Reading an antibody interface with 5-formyltetrahydrofolate cyclo-ligase

The target is 5-formyltetrahydrofolate cyclo-ligase from Syntrophomonadaceae: MHINLQGSKAILRSEMKEKRKLLAPEQVQQAGITIARRLNDLLPVQKARTIMGYAPMQNEVNLESFYEQQHQLGKTILLPRVEGDQIKPVEWQGWPETKVSSFGIREPLGDAYPLAEIDVVLAPGLAFDAGGFRVGYGRGYYDRFLPGLRSHAFKCGICYEFQVVDSVFPHENDVPMHWIVTEKSELVINWDYF

The starting binder is an antibody Fv: VH: EVQLLESGGGLVQPGGSLRLSCAASGFTDDESFINWVRQAPGKGLEWVSSINVAWDMIYYADSLKGRFTISRDNSKNTLYLQMNSLRAEDTAVYYCARFKIPKKSIWGQGTLVTVSS VL: QSVLTQPPSASGTPGQRVTISCTGTSSNIFTYGTVSWYQQLPGTAPKLLIYGSNKRLSGVPNRFSGSKSGTSASLAISGLRSEDFADYYCGTKDFNKNTKVFGGGTRLEIK

Modelled complex:
Amino acid sequence: MHINLQGSKAILRSEMKEKRKLLAPEQVQQAGITIARRLNDLLPVQKARTIMGYAPMQNEVNLESFYEQQHQLGKTILLPRVEGDQIKPVEWQGWPETKVSSFGIREPLGDAYPLAEIDVVLAPGLAFDAGGFRVGYGRGYYDRFLPGLRSHAFKCGICYEFQVVDSVFPHENDVPMHWIVTEKSELVINWDYF
Amino acid sequence: EVQLLESGGGLVQPGGSLRLSCAASGFTDDESFINWVRQAPGKGLEWVSSINVAWDMIYYADSLKGRFTISRDNSKNTLYLQMNSLRAEDTAVYYCARFKIPKKSIWGQGTLVTVSS
Amino acid sequence: QSVLTQPPSASGTPGQRVTISCTGTSSNIFTYGTVSWYQQLPGTAPKLLIYGSNKRLSGVPNRFSGSKSGTSASLAISGLRSEDFADYYCGTKDFNKNTKVFGGGTRLEIK
């Protein structure tokens, strides 16, 4: 049987959106707490000066308390702002210093931050696989963003355990994560074939 | 051209200590994990520990945690496995290995550790 | 305890096809992971044959193939040759503890 890879991604996106939509508020809250704790134990996160996160929406893992904690430790927190077909990293100064985009996403105000200064990227997605590849909403923002990061910028996928699947049908030029953190586990990726 | 070479094996009494070395040559990839894997005589493979050099991230098999310590010396491109409180069941050939897509698996020749009174 | 189960032995005659199974005993370890297969010839270090469950490493003959379905994986060797006498190990990552595991190994005899 020949599988249409574009159609397989569409089915995967639909399935994952439905499962995530069904999460109860207390599940979302608890997952955020657990994942934040796991992130605090990662050496690259502990040593980072600059962390790019995301503004959680539609039951995405909620890392807002993690951003507050890291910001209080003196770290720079960046969030994405959509500019055309790209996302730009922009410093988050707290939620009152954001503006809601046409997509309903809270976006920080200010100038784009240099990609070379980003130590850690916390990447959202609808699904991830054990190779570290991700599937997003189909707009390609992270696929265009990730290749521009400096060497050894630590890339960490953030999702619920049910969003980890056998394959997200990656293309040969896709940039994999180094790590995937869920409320139940951590997957060490780093292009190992073990 | 890319090689891993283990050394430091030998005979040691129970409760003793031994430090194994894994010398790497011909590569500078520091984002992959370098692994220690052991094989007791006539038995299967058992993963011992891993280190990622880029971020100094280290993992151990649960049963060996606290007794074995992996470390590195970047100036000599060498990894170490410090083994303390050795037991008879630690008798094995110890390999260091790097697994990276799409390259070949790179295994050293192995070094024998014998723990016997 | 190993969480990957392999038959301890398998056998075949030259030209035959054999399949070596690898089954997870914990669904979380195997559900979203990939499986690698290693060949260990007598007296030598292991070498990788298959990664990503079904991808041959460069230089591995195409008579070696791998597959995975659910928590079960298989290594198939067609056109058996006397040099295929070896121990074969499957391996995967333990995603609950972020550690690595091997199966117990399968000794393939060529009769």

Numbering runs sequentially along each chain shown, and residues without a heavy-chain or light-chain label belong to the target. Every structure and outcome here is a model's prediction, not an experimental measurement.

At the start, the heavy chain covers a largely aromatic patch formed by Pro44, His152, Phe154, His178 and Trp179. The light chain meets Glu161, Val164 and the strand residues Leu187 and Val188. Both chains touch the target's tail, Asp192 to Phe194. Each candidate is built on and compared with the baseline, the best design so far.

Would heavy-chain Phe33Tyr/Lys100Ser make a stronger or weaker binder?

Prediction: Much weaker, so the baseline stands. Heavy-chain Phe33 rests against Trp179, Val188 and Asp192, while heavy-chain Lys100 only grazes Trp191 and Tyr193. The candidate cannot be placed reliably on the target. Burying a new hydroxyl or losing a positive charge could be costly, but no contacts are available to settle this.

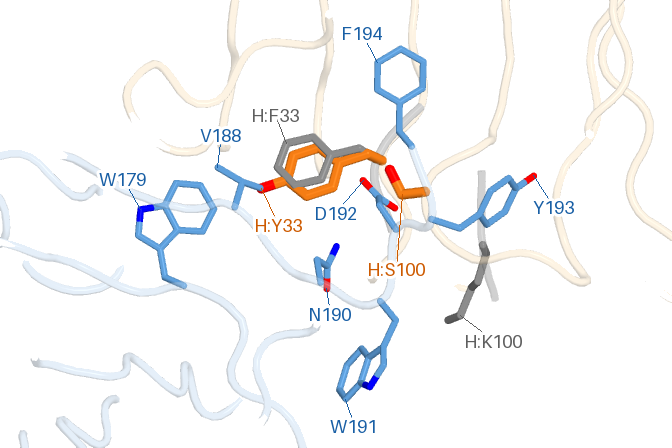
Heavy-chain Phe33Tyr/Lys100Ser is laid onto the earlier pose near Trp179, Val188 and Tyr193, with old side chains gray, new ones orange and target residues blue. Dashes in these pictures mark polar contacts in a single prediction; the text follows the consensus of the predictions, so the two can differ.

Suppose heavy-chain Arg98Ile/Ser105Val and light-chain Lys100Tyr are introduced. What happens to binding?

Prediction: Binding falls sharply, with no dependable pose, and the candidate is dropped. Of the original residues, only light-chain Lys100 has steady target contacts, forming a salt bridge with Asp192 and lying against Phe194. Tyrosine cannot supply that charge, though the heavy-chain replacements might also disturb their loop.

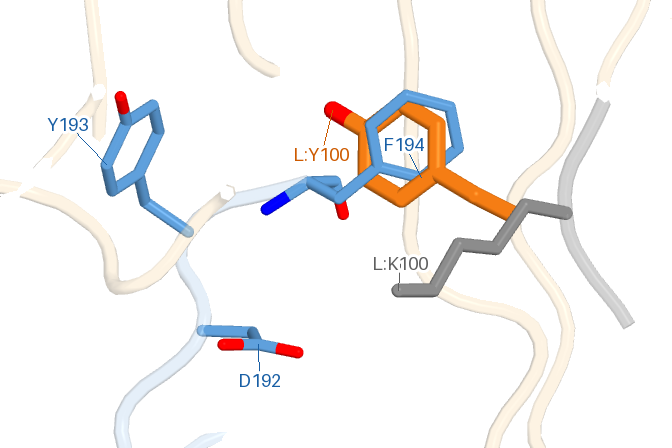
Light-chain Lys100Tyr is laid onto the earlier pose beside Asp192, Tyr193 and Phe194.

Is the binder improved by heavy-chain Glu31Asp/Phe99Ala?

Prediction: It appears so, and both enter the baseline. Heavy-chain Asp31 hydrogen-bonds to His178, whereas the glutamate contacted His152 and Asn190. Heavy-chain Ala99 touches both Tyr193 and Phe194, where phenylalanine met only Phe194. The pose shifts, bringing heavy-chain Asn35 and Val37 against Phe194 at the cost of contacts including the Asp192 salt bridge. Removing a bulky ring may let the tail settle deeper.

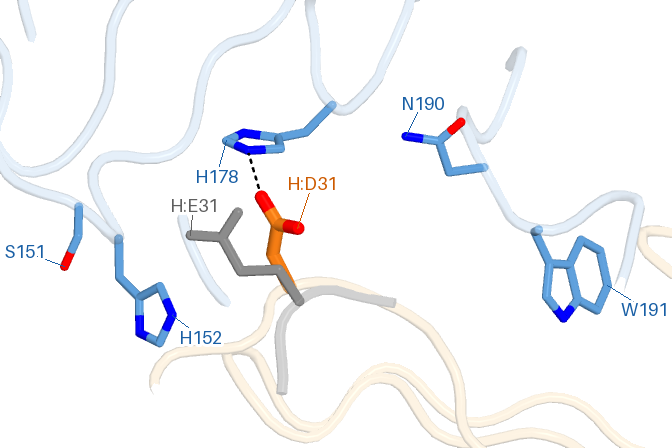
Heavy-chain Glu31Asp is shown with His152, His178 and Asn190.

With heavy-chain Trp55Phe/Ile101Pro, would you expect stronger or weaker binding?

Prediction: Neither; it is comparable, and the baseline stays. Heavy-chain Phe55 lacks the ring NH that tryptophan donates to the His152 backbone, but keeps the packing against Pro44, Phe154 and His178 and extends it to His152 and Ala153. Heavy-chain Pro101 touches Tyr193 as isoleucine does. The gains and losses may balance.

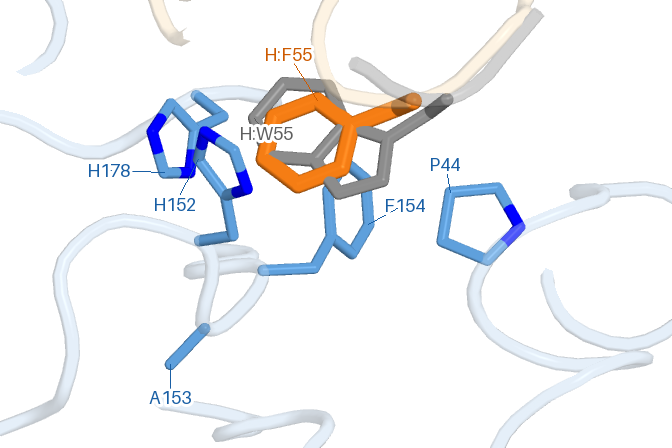
Heavy-chain Trp55Phe is shown among Pro44, His152, Ala153, Phe154 and His178.

What happens to binding with light-chain Tyr32His/Lys93Trp?

Prediction: It decreases, and neither is kept. Light-chain His32 preserves tyrosine's contacts with Glu161 and Val164. Light-chain Trp93 still meets Trp191 but loses lysine's hydrogen bond to the Val188 backbone. Heavy-chain Trp47 and Ser50 also let go of Trp191. These losses may outweigh a new salt bridge from heavy-chain Asp56 to target Lys47.

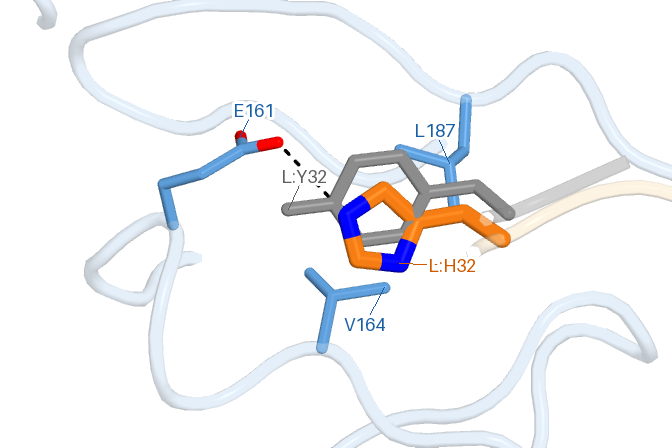
Light-chain Tyr32His is shown beside Glu161, Val164 and Leu187.

Do heavy-chain Trp55Phe and light-chain Thr31Arg/Phe95Asn improve the binder?

Prediction: They appear to, and all three carry forward. Light-chain Thr31 had no stable contact, whereas arginine reaches Glu161 for a salt bridge and hydrogen-bonds to the backbones of Glu161 and Val164. Light-chain Asn95 gives up packing against Leu187 and merely brushes Ser185. Heavy-chain Phe55 again trades a hydrogen bond for packing, and heavy-chain Asp56 pairs with target Lys47. The charge pairs plausibly help, though no replacement is tested alone.

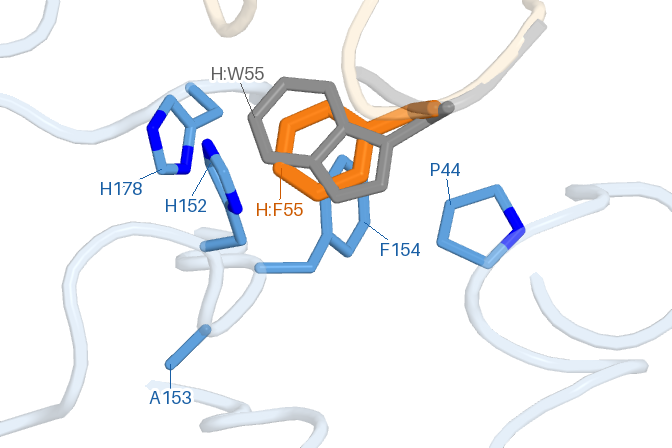
Heavy-chain Trp55Phe is shown against Pro44, His152, Phe154 and His178.

Would heavy-chain Ile101Pro with light-chain Lys93Trp give a stronger or weaker binder?

Prediction: Stronger, and this becomes the baseline. Heavy-chain Pro101 keeps Tyr193 and adds Asn190. Light-chain Trp93 exchanges lysine's hydrogen bond to Val188 for packing against Val188 and Trp191, plus a backbone hydrogen bond with Asp192. Heavy-chain Asn52 and Met57 close around Trp191, while heavy-chain Phe33 moves from Trp179 and Val188 to Asn190. Both replacements appeared earlier in candidates that brought no gain, so their company seems to matter.

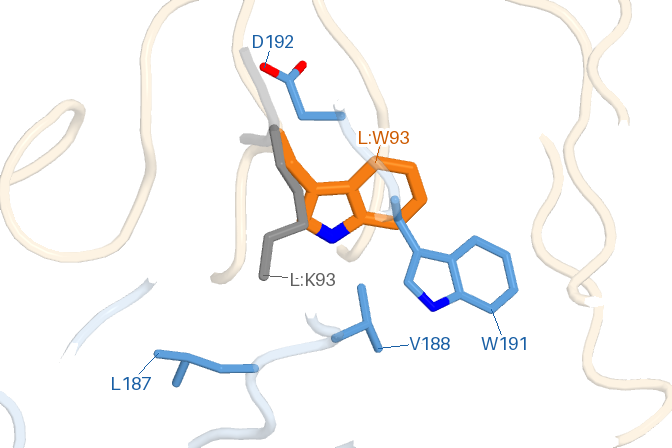
Light-chain Lys93Trp is shown with Val188, Trp191 and Asp192.

Suppose heavy-chain Pro102Arg and light-chain Thr34Leu are introduced. How does binding respond?

Prediction: It decreases, and the baseline holds. Light-chain Leu34 presses against Ala130 and Asp192, which threonine only skims. However, heavy-chain Arg102 makes just glancing contacts, and the backbone hydrogen bonds from heavy-chain positions 102 and 103 to Tyr193 disappear. Proline's rigidity may hold this loop in the shape those bonds need.

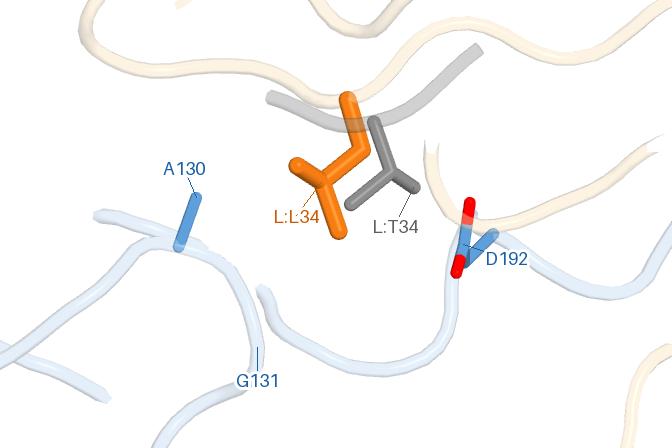
Light-chain Thr34Leu is shown beside Ala130, Gly131 and Asp192.

Is the binder improved by heavy-chain Ala99Trp with light-chain Tyr32Phe/Leu57Asn?

Prediction: It appears not; binding worsens greatly, and none is retained. Heavy-chain Trp99 keeps Tyr193 but loses Phe194, as does heavy-chain Ala97, suggesting that the large ring crowds the tail. Light-chain Phe32 lacks the hydroxyl that bonds to Glu161, and light-chain Asn57 loses leucine's packing against Tyr193. Any of these could contribute.

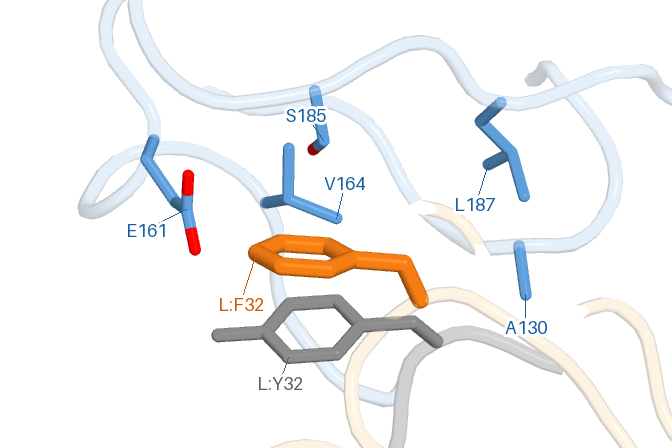
Light-chain Tyr32Phe is shown with Glu161, Val164 and Leu187.

With heavy-chain Phe55Trp and light-chain Thr34Leu/Trp93Asn, is binding stronger or weaker?

Prediction: About the same, leaving the baseline in place. Heavy-chain Trp55 regains its bond to the His152 backbone but leaves Ala153, and light-chain Leu34 firms up contact with Ala130 and Asp192. Light-chain Asn93 still touches Trp191 and replaces packing against Val188 with a hydrogen bond to its backbone. Packing and polar contacts seem able to compensate for each other here.

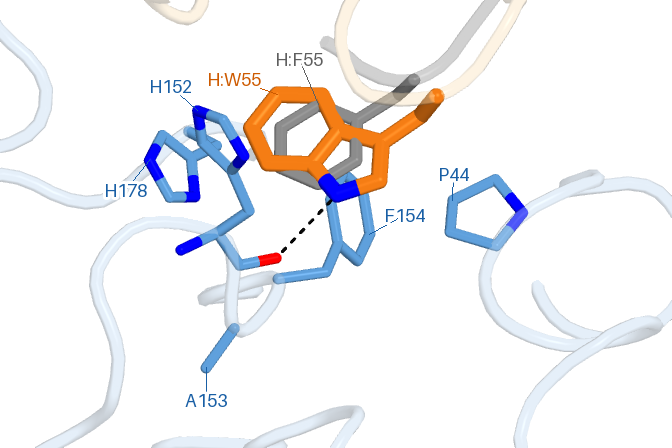
Heavy-chain Phe55Trp is shown among Pro44, His152, Ala153, Phe154 and His178.

What happens to binding with heavy-chain Ser105Asp and light-chain Lys100Arg?

Prediction: It decreases, and the pair is set aside. Heavy-chain Asp105 loses serine's contact with Phe194. Light-chain Arg100 lies against Trp191, abandoning lysine's salt bridge with Asp192 and its packing against Phe194. Conserving a charge does not guarantee conserving its geometry.

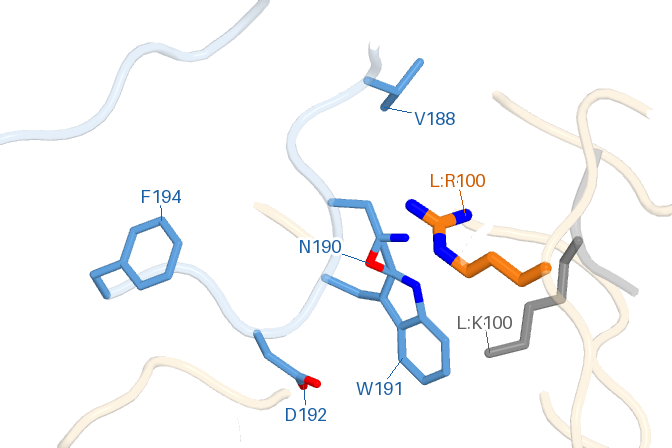
Light-chain Lys100Arg is shown near Trp191, Asp192 and Phe194.

Does heavy-chain Asp30Asn/Ser105Arg improve the binder?

Prediction: Apparently not; binding is far weaker, and the baseline remains. Heavy-chain Asn30 makes fuller contact with His152 than aspartate does, but heavy-chain Arg105 loses Phe194. Some heavy-chain packing against Asn190 and Trp191 also goes. A long, charged side chain may fit poorly beside the terminal aromatic ring.

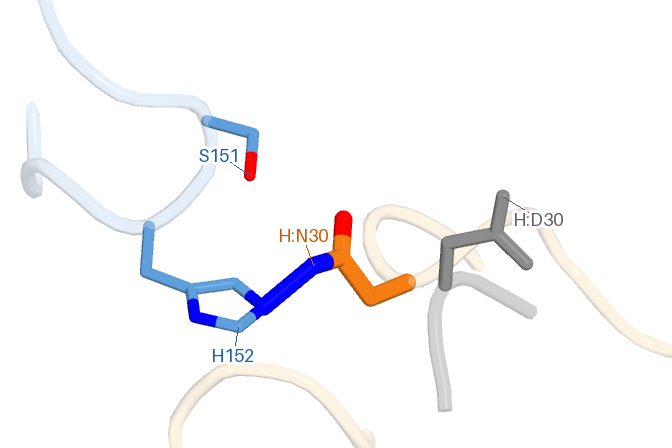
Heavy-chain Asp30Asn is shown beside Ser151 and His152.

Would heavy-chain Asp30Ser with light-chain Thr34Tyr bind more strongly or more weakly?

Prediction: More weakly, so the candidate is discarded. Both positions start with faint contacts and gain fuller ones: heavy-chain Ser30 with His152, and light-chain Tyr34 with Ala130, Gly131 and Asp192. Yet Tyr193 loses its backbone hydrogen bonds with heavy-chain Pro102 and Lys103, along with its contact with light-chain Leu57. The added ring may nudge the tail out of place.

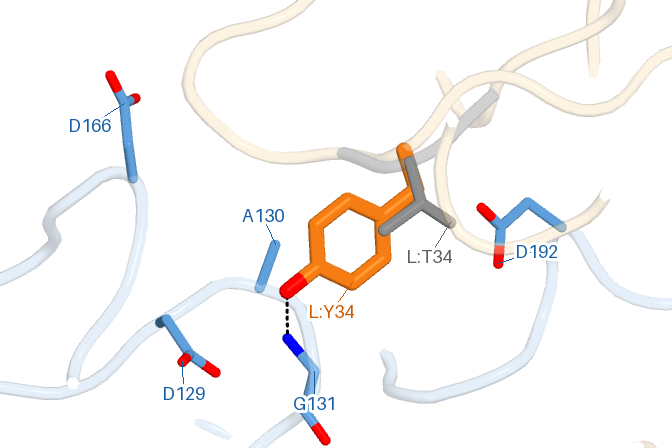
Light-chain Thr34Tyr is shown with Ala130, Gly131 and Asp192.

Suppose heavy-chain Asp30Ser comes with light-chain Asn98Phe. What happens to binding?

Prediction: It increases, and both join the baseline. Heavy-chain Ser30 hydrogen-bonds to His152, which aspartate scarcely reached. Light-chain Asn98 only brushed Glu186 and Val188, while phenylalanine lies against both and against Trp179. An aromatic ring plausibly suits this largely nonpolar surface, though the serine may share the credit.

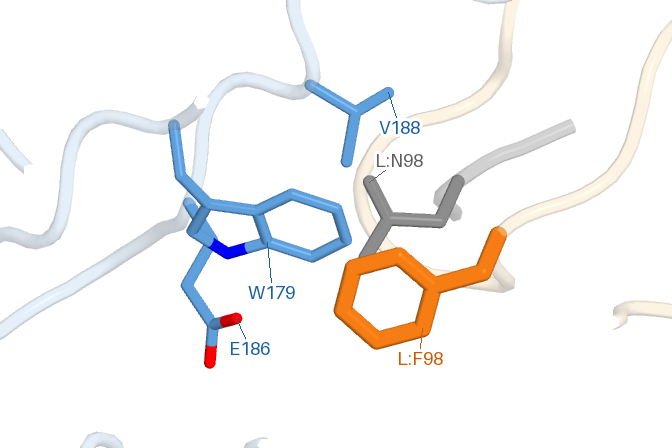
Light-chain Asn98Phe is shown against Trp179, Glu186 and Val188.

Is the binder improved by heavy-chain Ser105Pro with light-chain Thr34Leu?

Prediction: It appears so, and both are kept. Heavy-chain Pro105 nestles against Tyr193 and Phe194, where serine by now only grazed Phe194. Light-chain Leu34 touches Ala130 as threonine did. The contacts point toward proline's compact, nonpolar ring, but the pairing leaves that an inference.

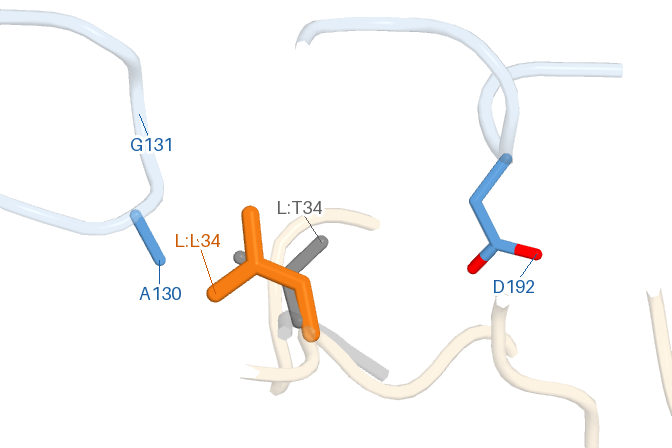
Light-chain Thr34Leu is shown near Ala130, Gly131 and Asp192.

Would heavy-chain Phe55Leu/Tyr59Trp with light-chain Tyr32Ile make a stronger or weaker binder?

Prediction: Much weaker, so the baseline is unchanged. Heavy-chain Leu55 retains His178 but loses Pro44, His152, Ala153 and Phe154. Light-chain Ile32 retains Val164 but loses Leu187 and the hydrogen bond to Glu161. Heavy-chain Trp59 meets Trp179 and Trp191 as tyrosine does. The branched side chains seem unable to cover the surfaces that rings span.

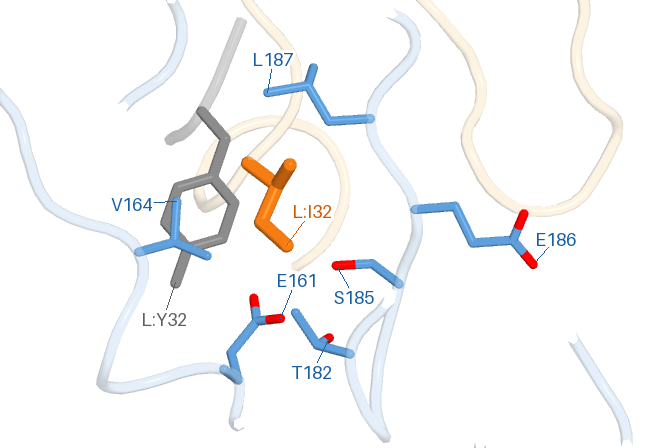
Light-chain Tyr32Ile is shown with Glu161, Val164 and Leu187.

The best design overall carries heavy-chain Asp30Ser/Glu31Asp/Trp55Phe/Phe99Ala/Ile101Pro/Ser105Pro and light-chain Thr31Arg/Thr34Leu/Lys93Trp/Phe95Asn/Asn98Phe. It is predicted to bind far better than the starting design, with a confidently modelled interface.

Its sequence is: VH: EVQLLESGGGLVQPGGSLRLSCAASGFTDSDSFINWVRQAPGKGLEWVSSINVAFDMIYYADSLKGRFTISRDNSKNTLYLQMNSLRAEDTAVYYCARAKPPKKPIWGQGTLVTVSS VL: QSVLTQPPSASGTPGQRVTISCTGTSSNIFRYGLVSWYQQLPGTAPKLLIYGSNKRLSGVPNRFSGSKSGTSASLAISGLRSEDFADYYCGTWDNNKFTKVFGGGTRLEIK

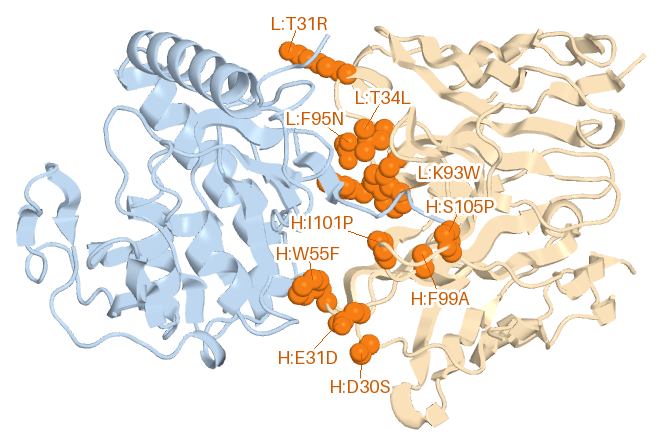
The whole final complex is shown with the target pale blue, the binder pale orange and side chains that differ from the start as orange spheres.

The predictions chiefly favor a snug seat for the target's tail, Trp191 to Phe194, between the two chains. That means a small residue at heavy-chain 99, prolines at heavy-chain 101, 102 and 105, leucine at light-chain 57 against Tyr193, and lysine at light-chain 100 beside Asp192. Tryptophan at light-chain 93 suits Val188 and Trp191 in some combinations, although a candidate with asparagine there does comparably.

Around the tail, they favor phenylalanine or tryptophan at heavy-chain 55 over the Pro44 and Phe154 patch, phenylalanine at light-chain 98 near Trp179, and light-chain Arg31 and Tyr32 offering a charge and a hydroxyl to Glu161. With the caution that these replacements come in groups, they argue against bulk at heavy-chain 99, charge at heavy-chain 105, tyrosine at light-chain 34, and removing the rings at heavy-chain 55 or light-chain 32. They also disfavor new contacts that come at the expense of those holding Tyr193 and Phe194.